# Substitutions in a minibinder against a Bifidobacterium DUF4258 protein

On the DUF4258 domain-containing protein from Bifidobacterium, the binder covers a surface assembled from helices, strands and loops, where aliphatic and aromatic side chains lie among charged ones.

Target sequence: MTLVVYNNGMSIRFEDSSRRHFAEDRLDEAMVRAAMARPVWAALLDTSDPGTPEVRRRPPVVLLVCRRHSGALDDDLIEVLVHKVGPDMVVFHVMHLSDLWRGYWMARR

Starting sequence of the 76-residue minibinder: MPRGLTRREYREIRRLFLEAFEANREPERASTETIRRIIREIERRLASPEVPPYMRPPMRLVRRELRKILERRRRQ

In silico complex, binder last:
């Protein structure tokens, strides 16, 4: 199931950490908002740790794999990490799609 | 609030994942000793509190797939 994030009564916020790679990857918030509307793939990341109940209750993290723009090819994808805070989707990480998350995507498909 | 990995942290982990994915993709080219080393590195990181929780699912997945390779080799 692909998660679709709409800016329809739900806000998207960017943490300072999400902008860390914008200059290097030639991204801005508008590009990321547009990319998040139609992800290529989405996954809920199980952040739980079976050894500690408090850690098990951490908010879930969603990985979105997105095209940089509508015409982007396979080598021009971005990774977006978000978690939900009330009505907000909070983006805390964005960069060019890494081999790490591409490999995870391929293994999970 | 979870933090993203720094660029340096990412490079160190990326190299490990690249090795792991390559070993899984072409297991006949990976020695048993190499696969065991990669698994040990993953286990060390899974035990570390410095590793962000969202990195655990890909680490668990890679470890599971590499363990399958070793199990098949033990049966030969």
């Amino acid at each position: 199931m692909t998660l679709v994030v709409y800016n329809n009564g739900m806000s998207i916020r960017f943490e300072d950490s999400s902008r860390r790679h914008f200059a290097e990857d030639r991204l801005d918030e508008a590009m990321v908002r547009a990319a998040m509307a139609r992800p290529v793939w989405a996954a809920l990341l199980d952040t739980s740790d079976p050894g500690t109940p408090e850690v098990r209750r951490r908010p879930p993290v969603v990985l979105l794999v997105c095209r940089r723009h509508s015409g982007a090819l396979d080598d021009d994808l971005i990774e977006v990490l978000v978690h939900k805070v009330g009505p907000d989707m909070v983006v805390f990480h964005v960069m060019h799609l890494s081999d790490l998350w591409r490999g995870y995507w391929m293994a999970r498909r | 609030m979870p933090r993203g990995l720094t660029r340096r942290e990412y490079r160190e982990i990326r190299r490990l994942f690249l090795e792991a994915f390559e070993a899984n993709r072409e297991p006949e080219r990976a020695s048993t000793e190499t696969i065991r080393r990669i698994i040990r590195e993953i286990e060390r990181r899974l035990a570390s509190p410095e590793v962000p929780p969202y990195m655990r699912p890909p680490m668990r997945l890679v470890r599971r797939e590499l363990r399958k390779i070793l199990e098949r080799r033990r049966r030969q």

The binder's first and third helices meet the target's helical stretch from Asp99 to Arg108. Helix 3 also reaches the target's Leu45 to Asp49, while the binder's N-terminal loop lies near target Arg20.

All structures and outcomes here are computed predictions, plausible but unconfirmed by measurement. Each variant is made from, and compared with, the best design so far.

## F17M

With F17M in helix 1, predicted binding is stronger, and the substitution is kept. Both phenylalanine and methionine rest against target Leu100, but the flexible methionine may fit it more comfortably. Binder Phe21 also gains contact with target Tyr104, although binder Arg7 loses its salt bridge to target Glu24.

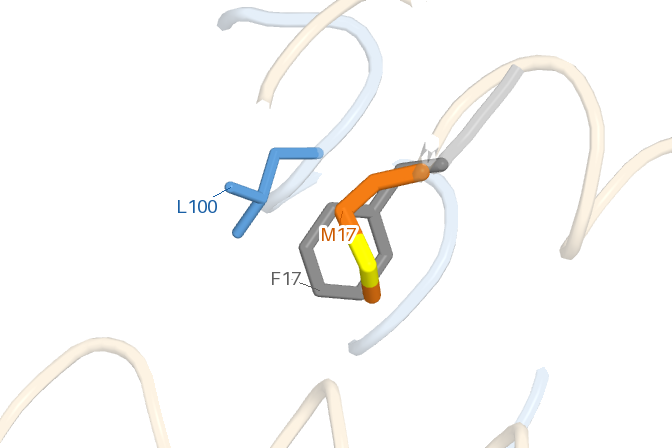
F17M beside target Leu100, with the old side chain gray, the new one orange and the target blue. Dashes in these pictures mark polar contacts in a single prediction; only those that persist from model to model count as bonds in the text.

## F21L

F21L is strongly disfavored by the calculation. The binder's phenylalanine lies against target Gly103 and Tyr104, whereas the leucine variant cannot be placed reliably. Glycine leaves a shallow opening on a helix surface, which a broad ring probably covers better than a branched chain.

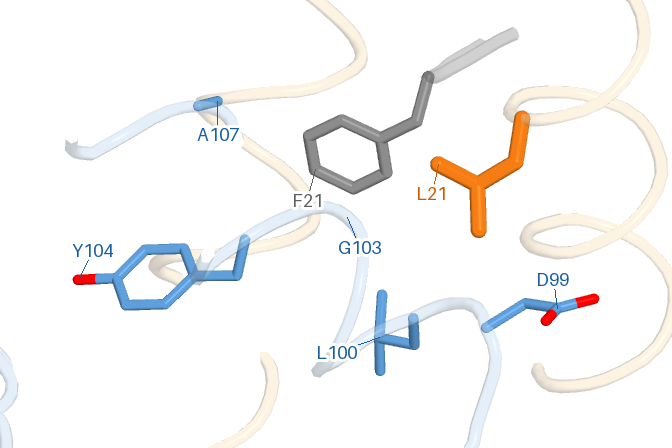
F21L with target Leu100, Gly103, Tyr104 and Ala107.

## Y10F and Y54R

Combining Y10F and Y54R gives a much poorer predicted binder. Before the change, binder Tyr10 only grazes the target, while Tyr54 sits against target Leu81, Phe92 and Trp101. Afterward, no dependable binding arrangement emerges. Placing a charge on that hydrophobic patch is a likely cause, but neither substitution is tested alone.

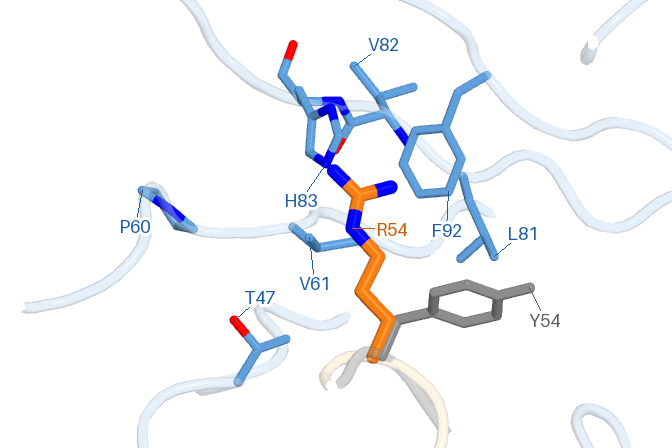
Y54R, laid onto the earlier design's pose, with target residues including Leu81, His83 and Phe92.

## F21W

F21W is expected to help and is carried forward. Tryptophan preserves the packing against target Gly103 and Tyr104, extends it to Ala107, and forms a hydrogen bond to the backbone of Leu100. The indole's wider face and its NH donor, which phenylalanine lacks, could both contribute.

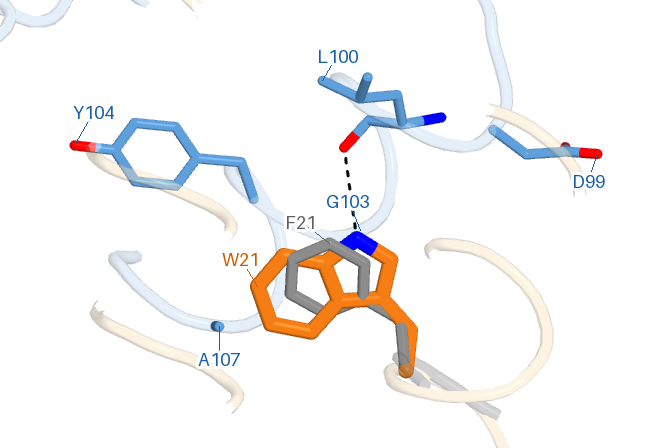
F21W with target Leu100, Gly103, Tyr104 and Ala107.

## L18R

The calculation favors L18R, which joins the best design so far. Leucine at this helix 1 position touches target Asp99 without complementing its charge. Arginine maintains the contact and adds a salt bridge, the probable source of the gain.

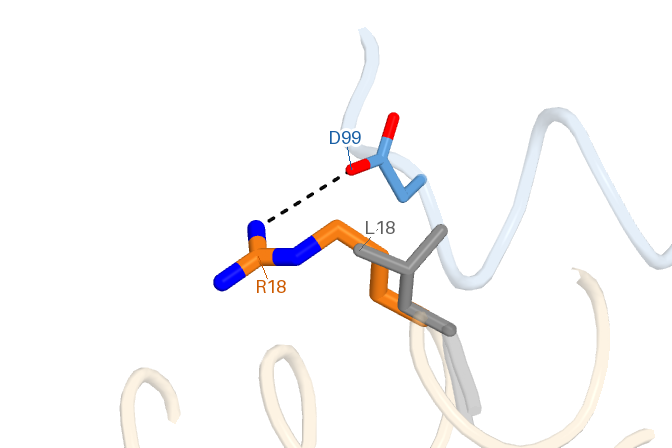
L18R beside target Asp99.

## P53V

P53V leaves predicted binding about the same and is not retained. The proline, in helix 3, meets target Thr47 and Arg58; valine meets Thr47 and Val55. Binder Tyr54 also loses touch with target Trp101. These differences appear to balance out.

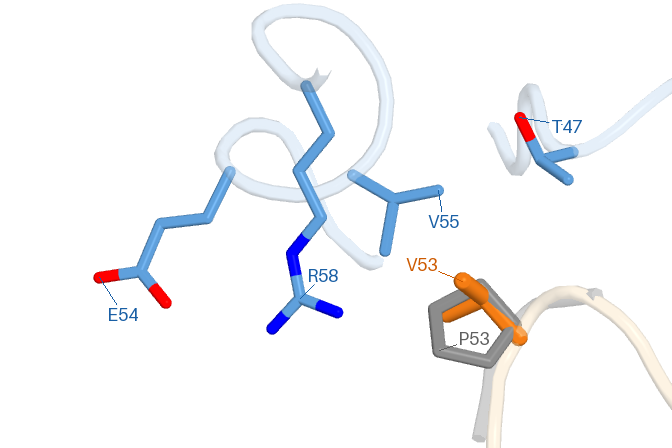
P53V among target Thr47, Glu54, Val55 and Arg58.

## R14Q and L61Y

Predicted binding is much stronger with R14Q and L61Y, and both are kept. Binder Arg14 merely brushes target Met95 and Ser98, whereas glutamine makes hydrogen bonds to the backbone of target Asp99 and Leu100. In helix 3, Tyr61 retains leucine's packing against target Tyr104 and Arg108 but gives up Ala107.

Farther away, the backbone of binder Met1 gains hydrogen bonds to target Arg20 and His21. Both the new amide and the new ring plausibly suit their surroundings, but this variant cannot divide the credit.

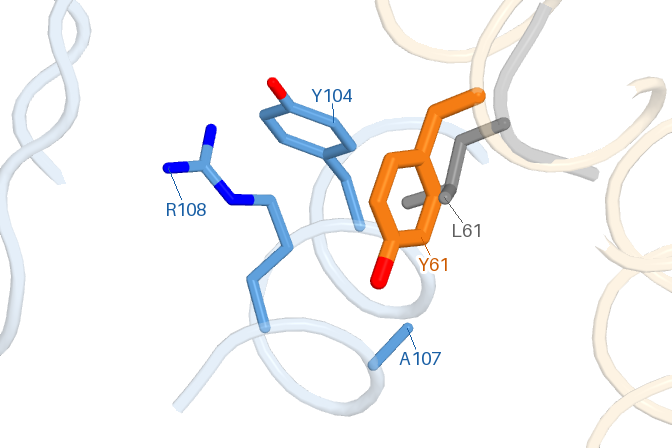
L61Y with target Tyr104, Ala107 and Arg108.

## M55Q and P58L

Together, M55Q and P58L are expected to hurt considerably. Binder Met55 contacts target Leu100, and binder Pro58 nestles against target Leu100, Trp101 and Tyr104. With both replaced, the binder's position becomes uncertain. Added polarity at 55, added bulk at 58, or both may disrupt this hydrophobic cluster.

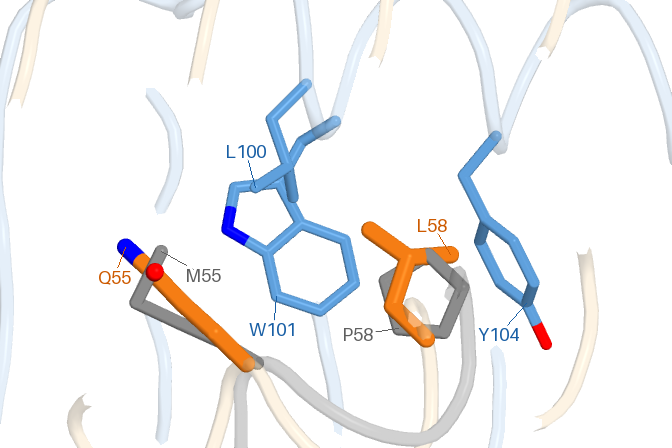
P58L and M55Q with target Leu100, Trp101 and Tyr104.

## M1L and Y61L

The variant carrying M1L and Y61L is a poorer predicted binder. Binder Leu1 keeps the backbone hydrogen bonds to target Arg20 and His21, and Leu61 still meets target Tyr104 and Arg108, though binder Arg60 loses contact with target Pro50. A ring at 61 may pack better against those flat aromatic and guanidinium groups, but an effect of M1L cannot be excluded.

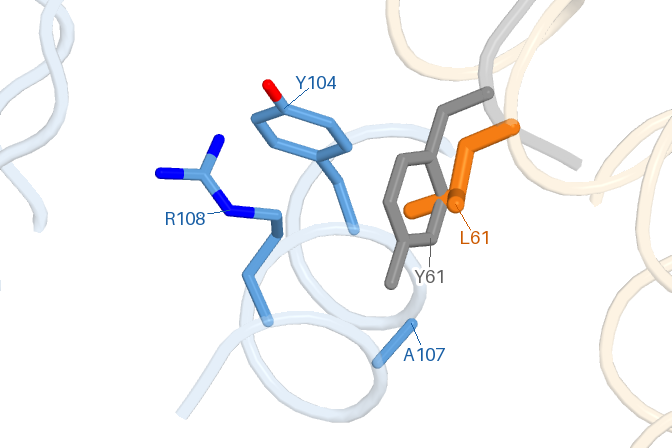
Y61L with target Tyr104, Ala107 and Arg108.

## M17F

M17F, which restores the starting residue, makes predicted binding much weaker. Either side chain touches target Leu100, but binder Met1 loses its hydrogen bond to target Arg20, and binder Arg56 its salt bridge to target Asp49. Such distant losses suggest that the rigid ring alters how the binder sits.

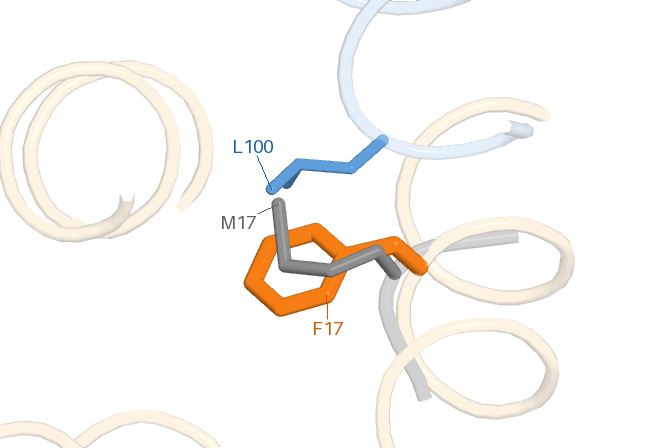
M17F beside target Leu100.

## R18I

The calculation strongly disfavors R18I. Isoleucine still contacts target Asp99 but cannot form arginine's salt bridge, and binder Met55 loses its packing against target Leu100. As with the original leucine, a hydrocarbon chain seems a poor partner for this carboxylate.

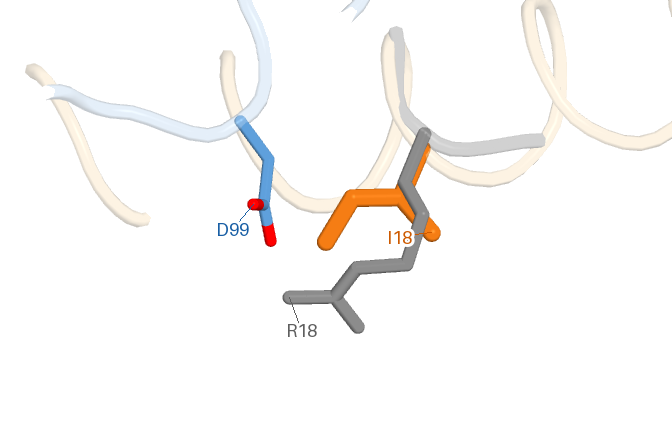
R18I beside target Asp99.

## R3V

R3V makes little difference to predicted binding, so arginine stays. Binder Arg3 lies near the like charge of target Arg20, which valine scarcely reaches. Removing the apparent repulsion brings no benefit, perhaps because it is mild in this loop.

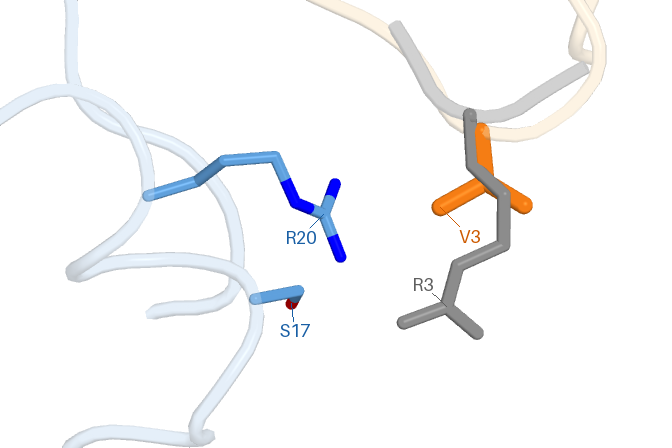
R3V near target Ser17 and Arg20.

## W21F and Y61F

W21F with Y61F is roughly neutral in the calculation, and neither is adopted. Binder Phe21 loses the hydrogen bond to target Leu100 but still covers Gly103, Tyr104 and Ala107. Binder Phe61 keeps target Tyr104 and Arg108 and adds Ala107. The rings may matter more than their polar groups, although opposing effects could be cancelling.

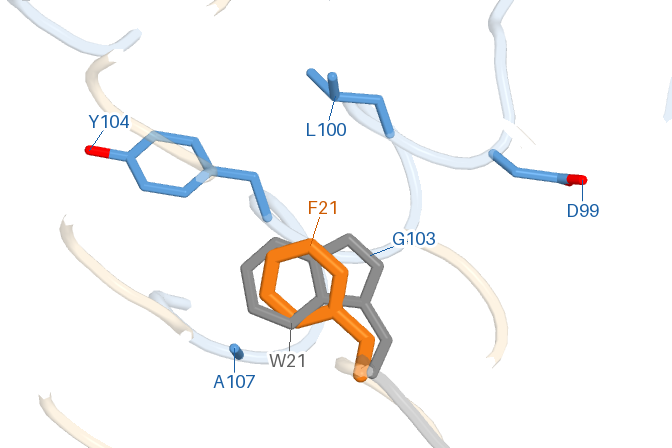
W21F with target Leu100, Gly103, Tyr104 and Ala107.

## I13L

Predicted binding is essentially unchanged by I13L, which is set aside. Isoleucine only skims target Leu100, and leucine makes no consistent target contact, as befits a peripheral position.

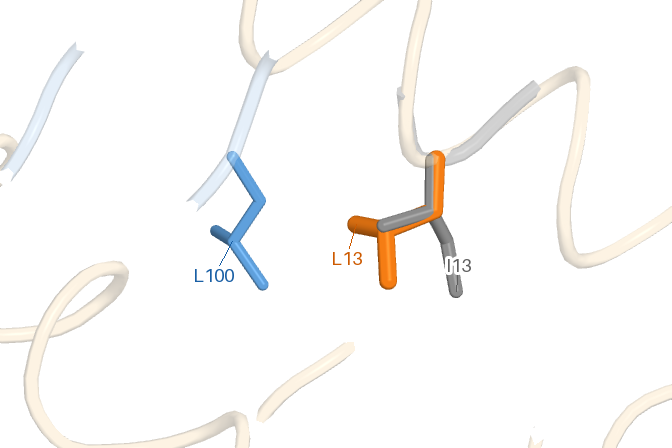
I13L near target Leu100.

## M1Q and I13F

M1Q and I13F together yield a far poorer predicted binder. Binder Gln1 loses the backbone hydrogen bonds to target Arg20 and His21 and only grazes Glu15. Phe13, like isoleucine, hardly reaches target Leu100, yet neighboring binder Gln14 loses its hydrogen bonds to the target backbone. Either a rearranged N-terminus or extra bulk in helix 1 could be responsible.

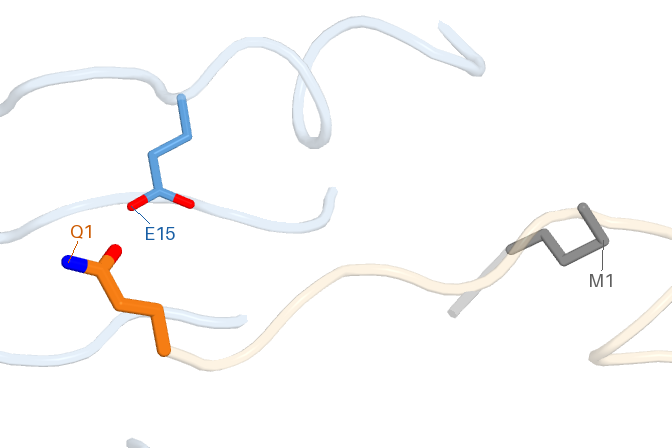
M1Q near target Glu15, with the old binder laid onto the new pose.

## M17R

M17R is expected to hurt badly. Arginine, like methionine, contacts target Leu100, but the binder shifts, losing hydrogen bonds from its Met1 to target Arg20 and His21 and from its Gln14 to target Asp99. A long, charged side chain is probably hard to accommodate at this nonpolar contact.

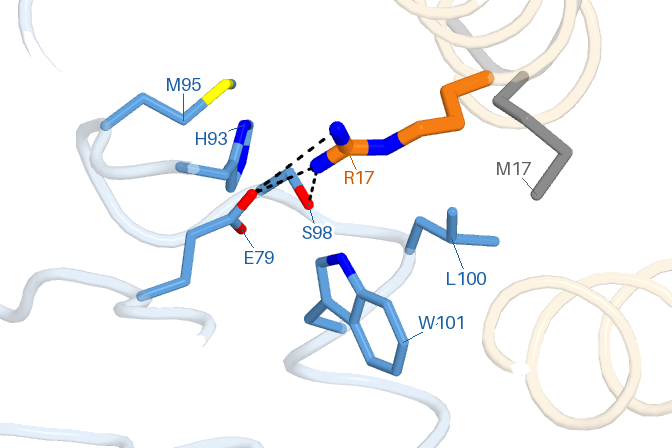
M17R with target residues including Met95, Leu100 and Trp101, with the old binder laid onto the new pose.

## W21L

With W21L, predicted binding is far weaker. Tryptophan spans target Gly103, Tyr104 and Ala107 and bonds to the Leu100 backbone; leucine leaves the binder without a convincing placement. The result echoes F21L and suggests that this site needs an aromatic face.

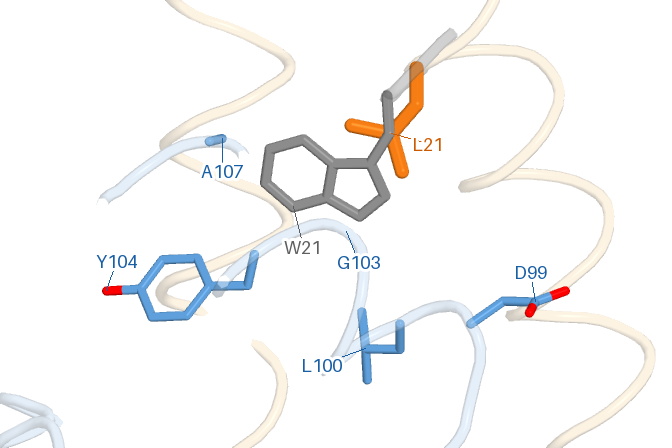
W21L with target Leu100, Gly103, Tyr104 and Ala107.

## The best design and the target's preferences

The best design overall carries R14Q, F17M, L18R, F21W and L61Y. Its predicted binding is much stronger than that of the starting design, and its interface is modelled with confidence.

Final sequence: MPRGLTRREYREIQRLMREAWEANREPERASTETIRRIIREIERRLASPEVPPYMRPPMRYVRRELRKILERRRRQ

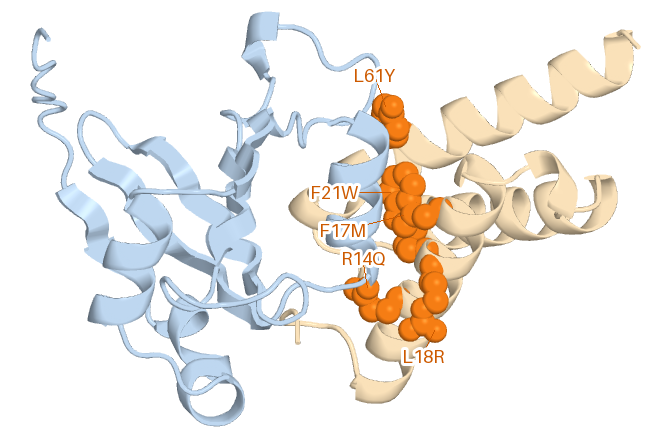
The final complex, with the target pale blue, the binder pale orange and the side chains that differ from the start as orange spheres.

The predictions favor a binder that packs closely around target Leu100, Gly103 and Tyr104. On binder helix 1, this means flexible, nonpolar methionine at 17, an aromatic ring at 21 (tryptophan wins the direct comparison), and arginine at 18 to pair with target Asp99. Glutamine at 14, bonding to the target backbone, is favored together with an aromatic residue at 61 against target Tyr104 and Arg108. On helix 3, the predictions support keeping the hydrophobic contacts of Tyr54, Met55 and Pro58, though that evidence comes only from paired substitutions.

The calculation disfavors leucine at binder position 21, phenylalanine or arginine at 17, and a branched hydrocarbon at 18. It is largely indifferent to valine at 3 or 53 and to leucine at 13.